The target was an HTH IS21-type domain-containing protein from Proteiniphilum sp. X52, possibly just one domain of it: MDAQGLTSSQRKLIMWYKVKELKSKGLHCVRIAHELGLHRHTVEKYVRMTLEEFQASQAYERDFKHKLDIFEEEVKKKLIKAPYLSCRQVHDHLREGHADFPEVSEKTVFNFVMRIRALPMCVLREKRSAVEREG

The starting design was a 76-residue minibinder: SENKEELREILDEAEEILKEADSTTSPQDAFNYFAELLYMGEYVKENGSGEDKKKIEKLISLAFKKVIEIIDRLEQ

This is the structural model for those sequences.
């Protein structure tokens, strides 16, 4: 990855979305593989995967400790309850809830939130489902 | 009624995200905006009307095109 480009993981999400888009337009997997320069097996796999399954399949990227890591569990809980929250909304909630919230850029928060969203979503969905069953 | 208002607020935020995606030159920001719209789209698909789904899918497609445009320029 160059400093201005996207990571391999990010490029794979883009490719997954291309596959889903072409499939929705009626292209068969062989044609999609040819158009995108992918192996047919990869296309067939991507077609079967939801966004959550795809993100879980990418496994965690090894990363350095993040200065926002102490907020990770809180953000996970927010995203379980409201998966539609934008990074901006998450940032606002954190600042409103923590007088000691560090001065960070929107880019820093985006990276943090997107990293959390890439965690295994089946774990996040299981927590949501358990809460709903208790109710 | 509350579901309708919640979905309207989500779609309004999605439109604001697209405006930011259109104005950025950063590949990382463009990707992040696109990814945010993907997650919003999952919620809208599960909870919204067919019209809501069409709206979010259009916004996702536009953000995707922006990401592709930026990637193509970097690889040229």
């Amino acid at each position: 990855m160059d400093a201005q480009g996207l990571t391999s993981s990010q490029r794979k999400l883009i490719m997954w979305y291309k596959v889903k888009e072409l499939k929705s337009k009626g292209l068969h997997c062989v044609r999609i593989a040819h158009e995108l320069g992918l192996h047919r097996h990869t296309v067939e796999k991507y077609v079967r995967m939801t966004l959550e399954e795809f993100q879980a399949s990418q496994a965690y990227e090894r990363d350095f400790k993040h200065k926002l890591d102490i907020f990770e569990e809180e953000v996970k809980k927010k995203l379980i309850k409201a998966p539609y929250l934008s990074c901006r909304q998450v940032h606002d909630h954190l600042r409103e809830g923590h007088a000691d919230f560090p001065e960070v850029s929107e880019k820093t928060v985006f990276n943090f939130v997107m990293r959390i969203r890439a965690l295994p979503m089946c774990v996040l969905r299981e927590k949501r489902s358990a809460v709903e069953r208790e109710g | 009624s509350e579901n309708k208002e919640e979905l309207r607020e989500i779609l309004d935020e999605a439109e604001e995200i697209l405006k930011e995606a259109d104005s950025t030159t950063s590949p990382q920001d463009a990707f992040n905006y696109f990814a945010e719209l993907l997650y919003m789209g999952e919620y809208v698909k599960e909870n919204g009307s067919g019209e809501d789904k069409k709206k979010i899918e259009k916004l996702i497609s536009l953000a995707f095109k922006k990401v592709i445009e930026i990637i193509d320029r970097l690889e040229q």

The site combined a largely hydrophobic target patch (L6, L13, I14, Y17 and L51) with a more polar region around Y84, S86 and C87, while target F110 offered further packing surface. The binder's second helix spanned both regions, supported by its first and third helices. Every structure and binding outcome here was computed, not measured. Each round mutated the parent sequence, the best design so far, and was compared with it.

## Round 1: positions 31 and 42

Binding-wise, the F31→E, E42→M variant was predicted to be severely impaired. F31 had rested against target L6, Q10, L13 and I14, and E42 against target L51. The variant could not be placed reliably. Burying a carboxylate at the mostly nonpolar position 31 was the likelier problem, although neither mutation was tested alone.

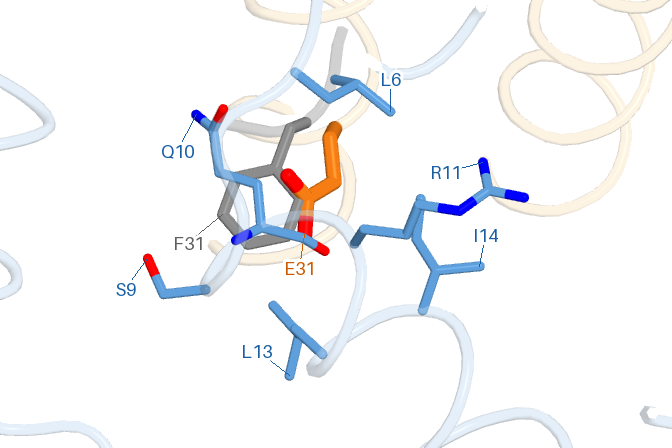
F31→E near target L6, Q10, L13 and I14, with the old side chain gray, the new one orange and target residues blue. Dashes in these pictures mark polar contacts in a single prediction; only those that persist from model to model count as bonds in the text.

## Round 2: positions 13, 28 and 42

When E13→D, Q28→D and E42→R were modeled, the complex was destabilized, and its geometry became uncertain. E13 had hydrogen-bonded to target S86, and Q28 to target Q10 and the G5 backbone. The shorter aspartates may have fallen short of these partners, and arginine may have fitted poorly beside target L51.

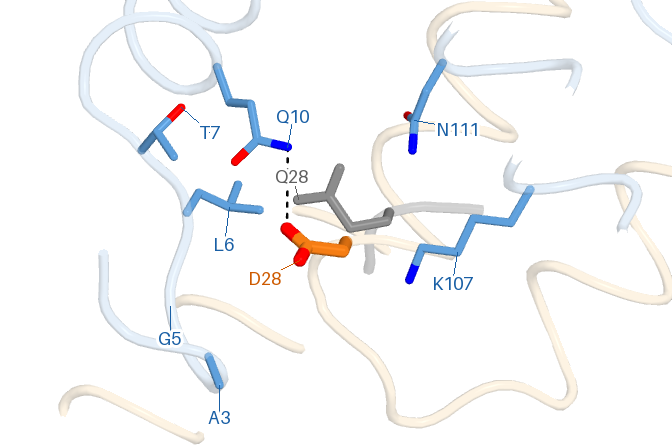
Q28→D near target G5, L6 and Q10.

## Round 3: positions 17 and 33

Put simply, I17→N with Y33→D left predicted binding about as before. I17 had only grazed target S86, while Y33 had leaned on target F110. Neither replacement held a lasting contact, and binder E13 lost its bond to S86. Either these contacts were dispensable or new packing, such as binder P27 against target L6, compensated. The parent sequence stayed.

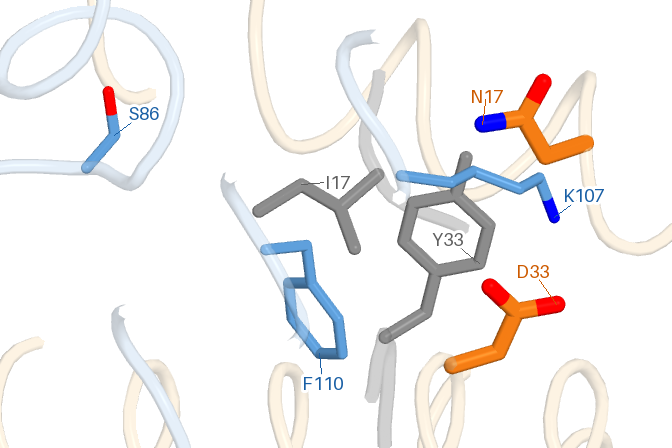
Y33→D and I17→N with target S86, K107 and F110.

## Round 4: positions 38, 64 and 68

For L38→M, F64→L and I68→D, the computed verdict was roughly neutral. M38 still met target L13, Y17 and L51, and L64 still met target I14, Y17 and K18, suggesting that both sites accepted other hydrophobic shapes. D68 turned a marginal contact into a salt bridge with target K18, but the set brought no net gain and was dropped.

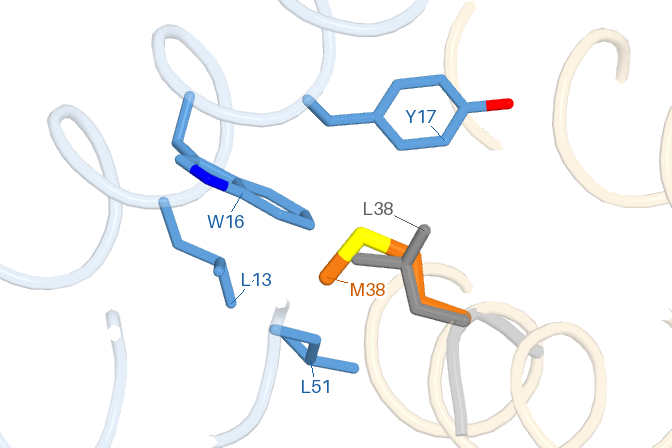
L38→M among target L13, W16, Y17 and L51.

## Round 5: positions 31, 43 and 64

The F31→Y, Y43→W, F64→Y variant was predicted to bind better, and became the parent sequence. Both new tyrosines kept the target neighbors of the phenylalanines they replaced. W43 retained target Y84 and also reached P83. Preserving aromatic packing while extending it plausibly helped, though no single mutation could be credited.

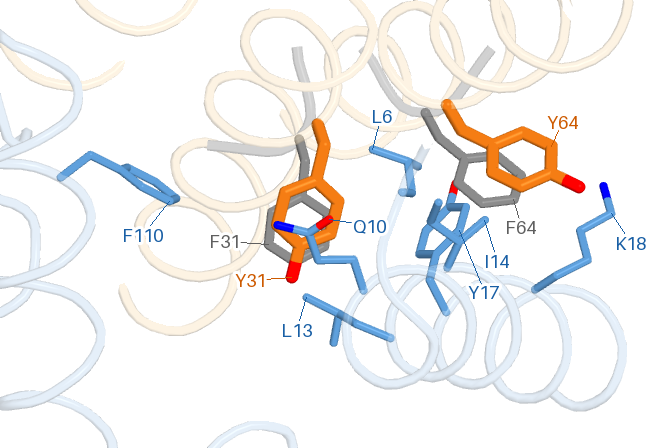
F31→Y and F64→Y with target L6, Q10, L13, I14, Y17 and K18.

## Round 6: positions 31 and 38

With Y31→F and L38→H, predicted binding was badly impaired, and no dependable arrangement emerged. Phenylalanine at 31 had already packed well in the starting design, so suspicion fell on H38. Its polar ring was probably a poor substitute for leucine against target L13, Y17 and L51.

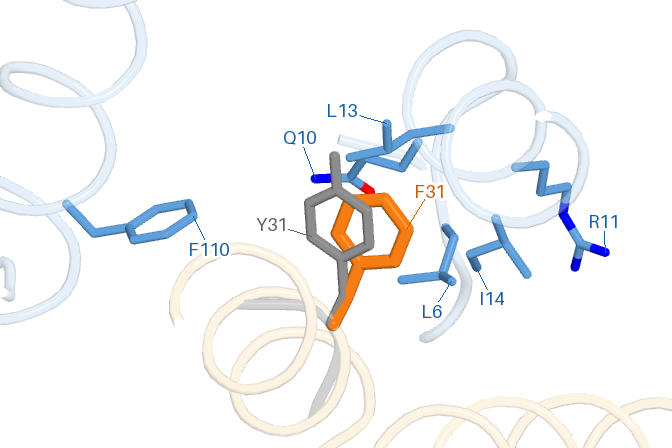
Y31→F near target L6, Q10, L13 and I14, with the variant laid onto the earlier design's pose.

## Round 7: positions 32, 39 and 60

Modeling N32→V, Y39→W and I60→A left the complex's stability essentially unaffected. V32 stayed on target F110. W39 kept target L51 and R117, exchanging M114 for E52 and Q55, while the small A60 nearly lost touch with target Y17. Gains and losses may have canceled, and nothing was carried forward.

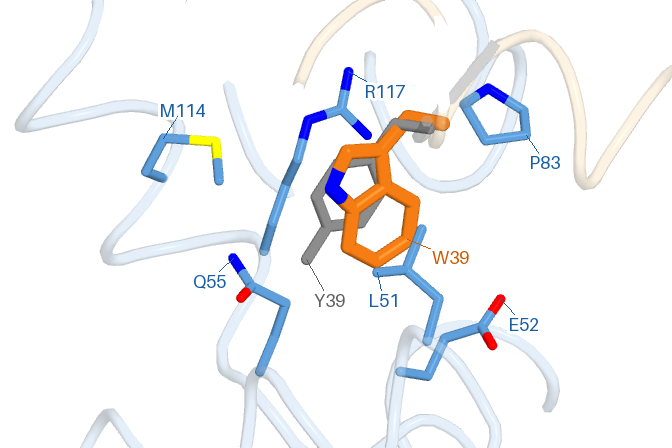
Y39→W with target L51, E52, Q55, M114 and R117.

## Round 8: positions 3 and 60

In short, N3→L with I60→V made the binder stick more tightly in the prediction, and both entered the parent sequence. Position 3 had no persistent target contact before or after, and V60 sat against target Y17 as isoleucine had. The contacts did not explain the improvement.

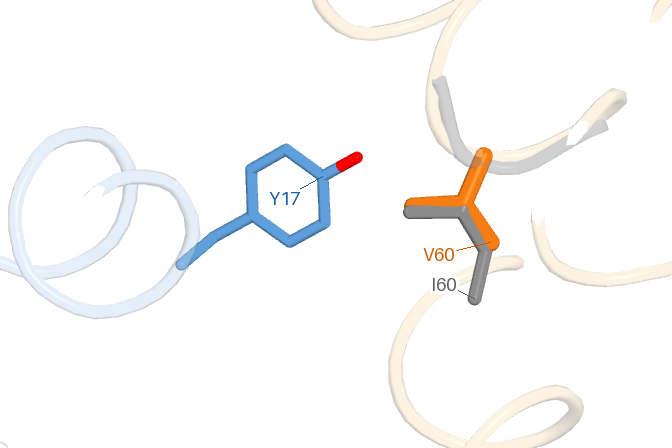
I60→V beside target Y17.

## Round 9: positions 32 and 36

The pair N32→I and E36→M was computed to be destabilizing for binding. I32 kept target F110. E36, however, had lain against target S86, C87 and F110 and accepted a hydrogen bond from the C87 backbone, whereas M36 merely brushed target M114. The binder shifted, and its E6 and E13 lost their bonds to target Y84, S86 and R88. This suggested that E36 anchored the polar region.

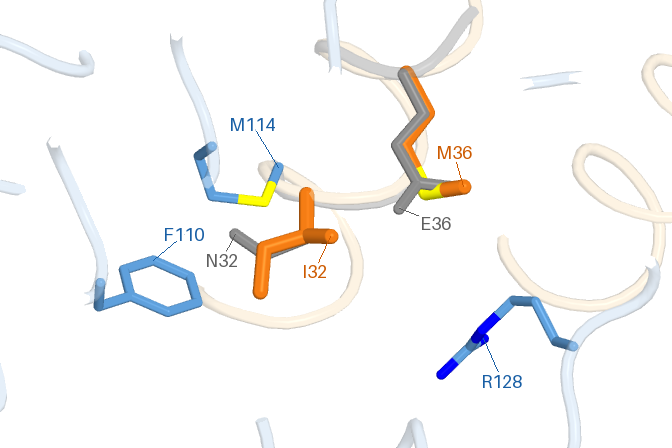
E36→M and N32→I near target F110 and M114, with the old binder laid onto the new pose.

## Round 10: positions 17 and 27

The I17→V, P27→R variant was expected to bind much worse. V17 gave up only a faint contact with target S86. Unlike the barely engaged proline, R27 packed against target L6 and hydrogen-bonded to the Q4 backbone, but it also brought positive charge near target R11. Repulsion, together with the loss of binder Q28's bond to target Q10, may have outweighed the new contacts.

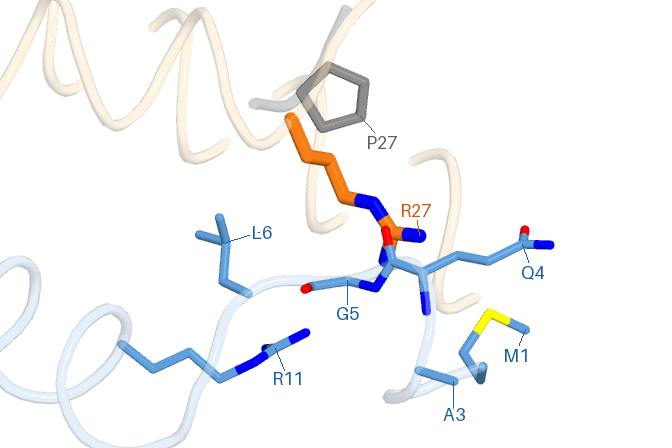
P27→R near target Q4, L6 and R11.

## Round 11: positions 16, 34 and 39

For E16→D, F34→W and Y39→W, modeled binding was severely impaired, with no trustworthy placement. E16 had scarcely met target R88, and W39 had been accommodated in round 7. That left W34 as the leading suspect, perhaps too bulky where phenylalanine had fitted against target I14 and Y17.

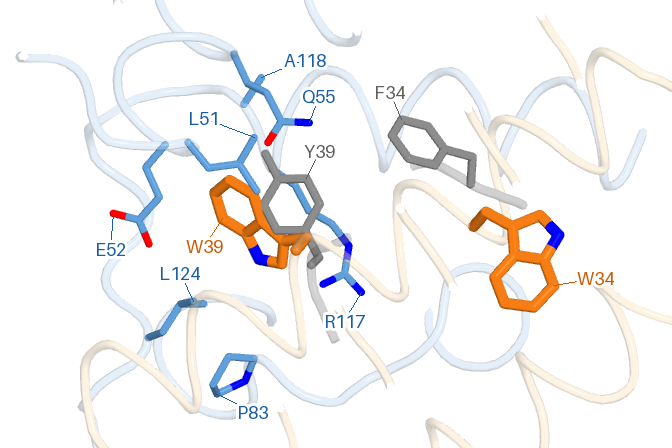
Y39→W and F34→W, with target L51, E52, Q55 and R117 drawn.

## Round 12: positions 13 and 38

When E13→K and L38→R were modeled, the complex was greatly destabilized and its arrangement unresolved. Either mutation could have contributed. Lysine reversed the charge that had paired with target R88, while arginine put a charge where leucine had nestled among target L13, W16, Y17 and L51.

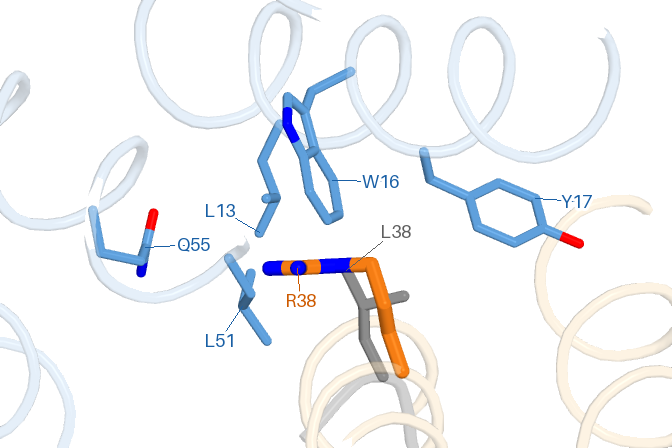
L38→R among target L13, W16, Y17 and L51, with the variant laid onto the earlier design's pose.

## Round 13: positions 10 and 16

Put simply, I10→V with E16→R tightened predicted binding, giving a new parent sequence. V10 preserved the contact with target Y84. R16 packed against target R88, which glutamate had hardly reached, despite their like charges. Arginines can stack, and nearby binder E13 may have offset the repulsion, but the contacts left the gain only partly explained.

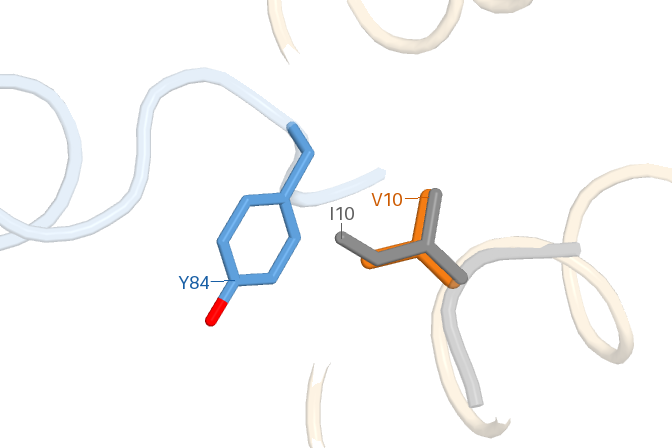
I10→V beside target Y84.

## Round 14: positions 31 and 36

The computed verdict on Y31→W with E36→I was weaker binding. W31 kept all of tyrosine's target neighbors and added a hydrogen bond to the Q10 backbone. I36 could not bond to the target C87 backbone and met M114 instead. As in round 9, the binder shifted and lost its E6 and E13 bonds to target Y84 and R88, again implicating the loss of E36.

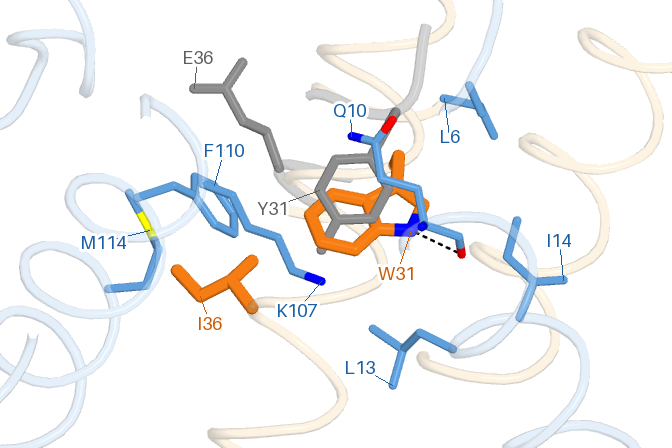
Y31→W and E36→I with target L6, Q10, L13, I14, F110 and M114.

## Round 15: positions 31 and 74

The Y31→D, L74→E variant was predicted to bind far worse. The binder adopted a different orientation, with D31 leaving the hydrophobic patch to hydrogen-bond with the backbone of target C87 and R88. Position 74 remained peripheral, grazing target K107 instead of G5. Echoing round 1, an acid at 31 seemed incompatible with the original fit.

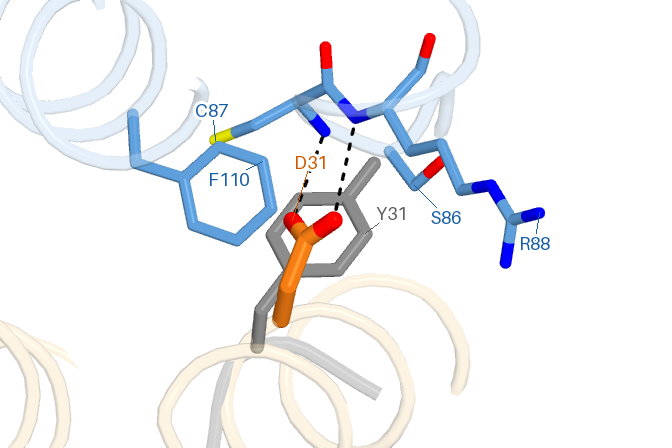
Y31→D with target S86, C87, R88 and F110, with the old binder laid onto the new pose.

## Round 16: positions 6, 13 and 74

Binding-wise, E6→D, E13→R and L74→S together impaired the modeled design. D6 lost glutamate's hydrogen bond and packing with target Y84, probably for lack of reach. R13 kept none of the contacts with target S86, R88 and Q89, consistent with repulsion by R88. S74 stayed at the margin.

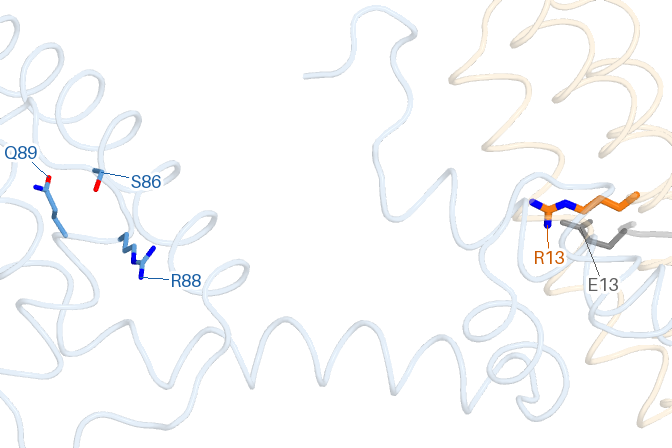
E13→R near target S86, R88 and Q89.

## Round 17: positions 13 and 36

When E13→N and E36→D were modeled, the complex was destabilized. N13 lost the hydrogen bond to target S86 and the salt bridge to R88, although binder E20 picked up R88. D36 kept the bond to the target C87 backbone but no longer packed against C87 or F110. Glutamate's length therefore seemed to matter alongside its charge.

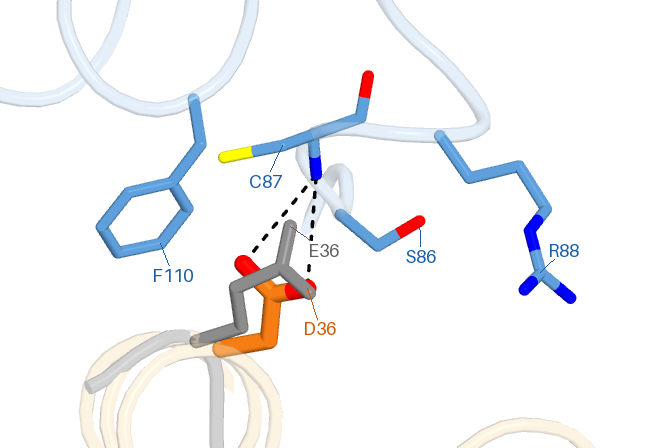
E36→D with target S86, C87, R88 and F110.

## What the target wanted

The best design was the round 13 parent sequence: SELKEELREVLDEAERILKEADSTTSPQDAYNYFAELLYMGEWVKENGSGEDKKKIEKLVSLAYKKVIEIIDRLEQ

It carried N3→L, I10→V, E16→R, F31→Y, Y43→W, I60→V and F64→Y. Its interface was modeled with confidence, and it was predicted to bind far better than the starting design.

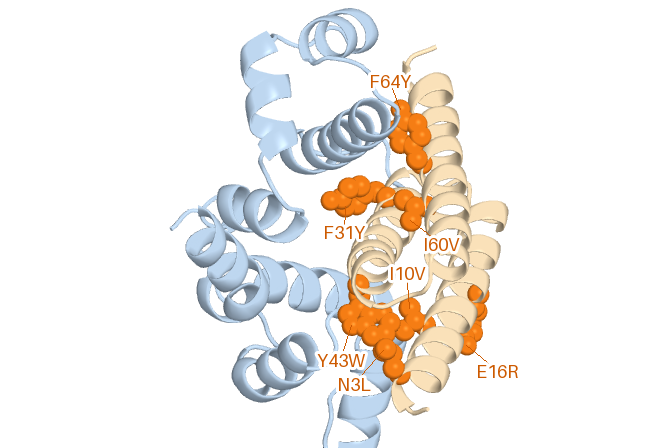
The final complex, with the target pale blue, the binder pale orange and side chains that differ from the start as orange spheres.

On the hydrophobic patch, the predictions favored an aromatic at binder position 31, phenylalanine at 34, leucine or methionine at 38, and support from V60 and Y64. Binder Y39 covered target L51 and R117, while V10 and W43 packed against target Y84. In the polar region, they favored glutamates at binder positions 6, 13 and 36, long enough to reach target Y84, S86 and R88, and the C87 backbone, respectively.

The predictions argued against acids at 31, polar or charged residues at 38, and shortening or replacing those glutamates. More tentatively, they disfavored extra bulk at 34 and arginine at 27, near target R11. Because mutations always came in groups, preferences seen across several rounds were the best supported.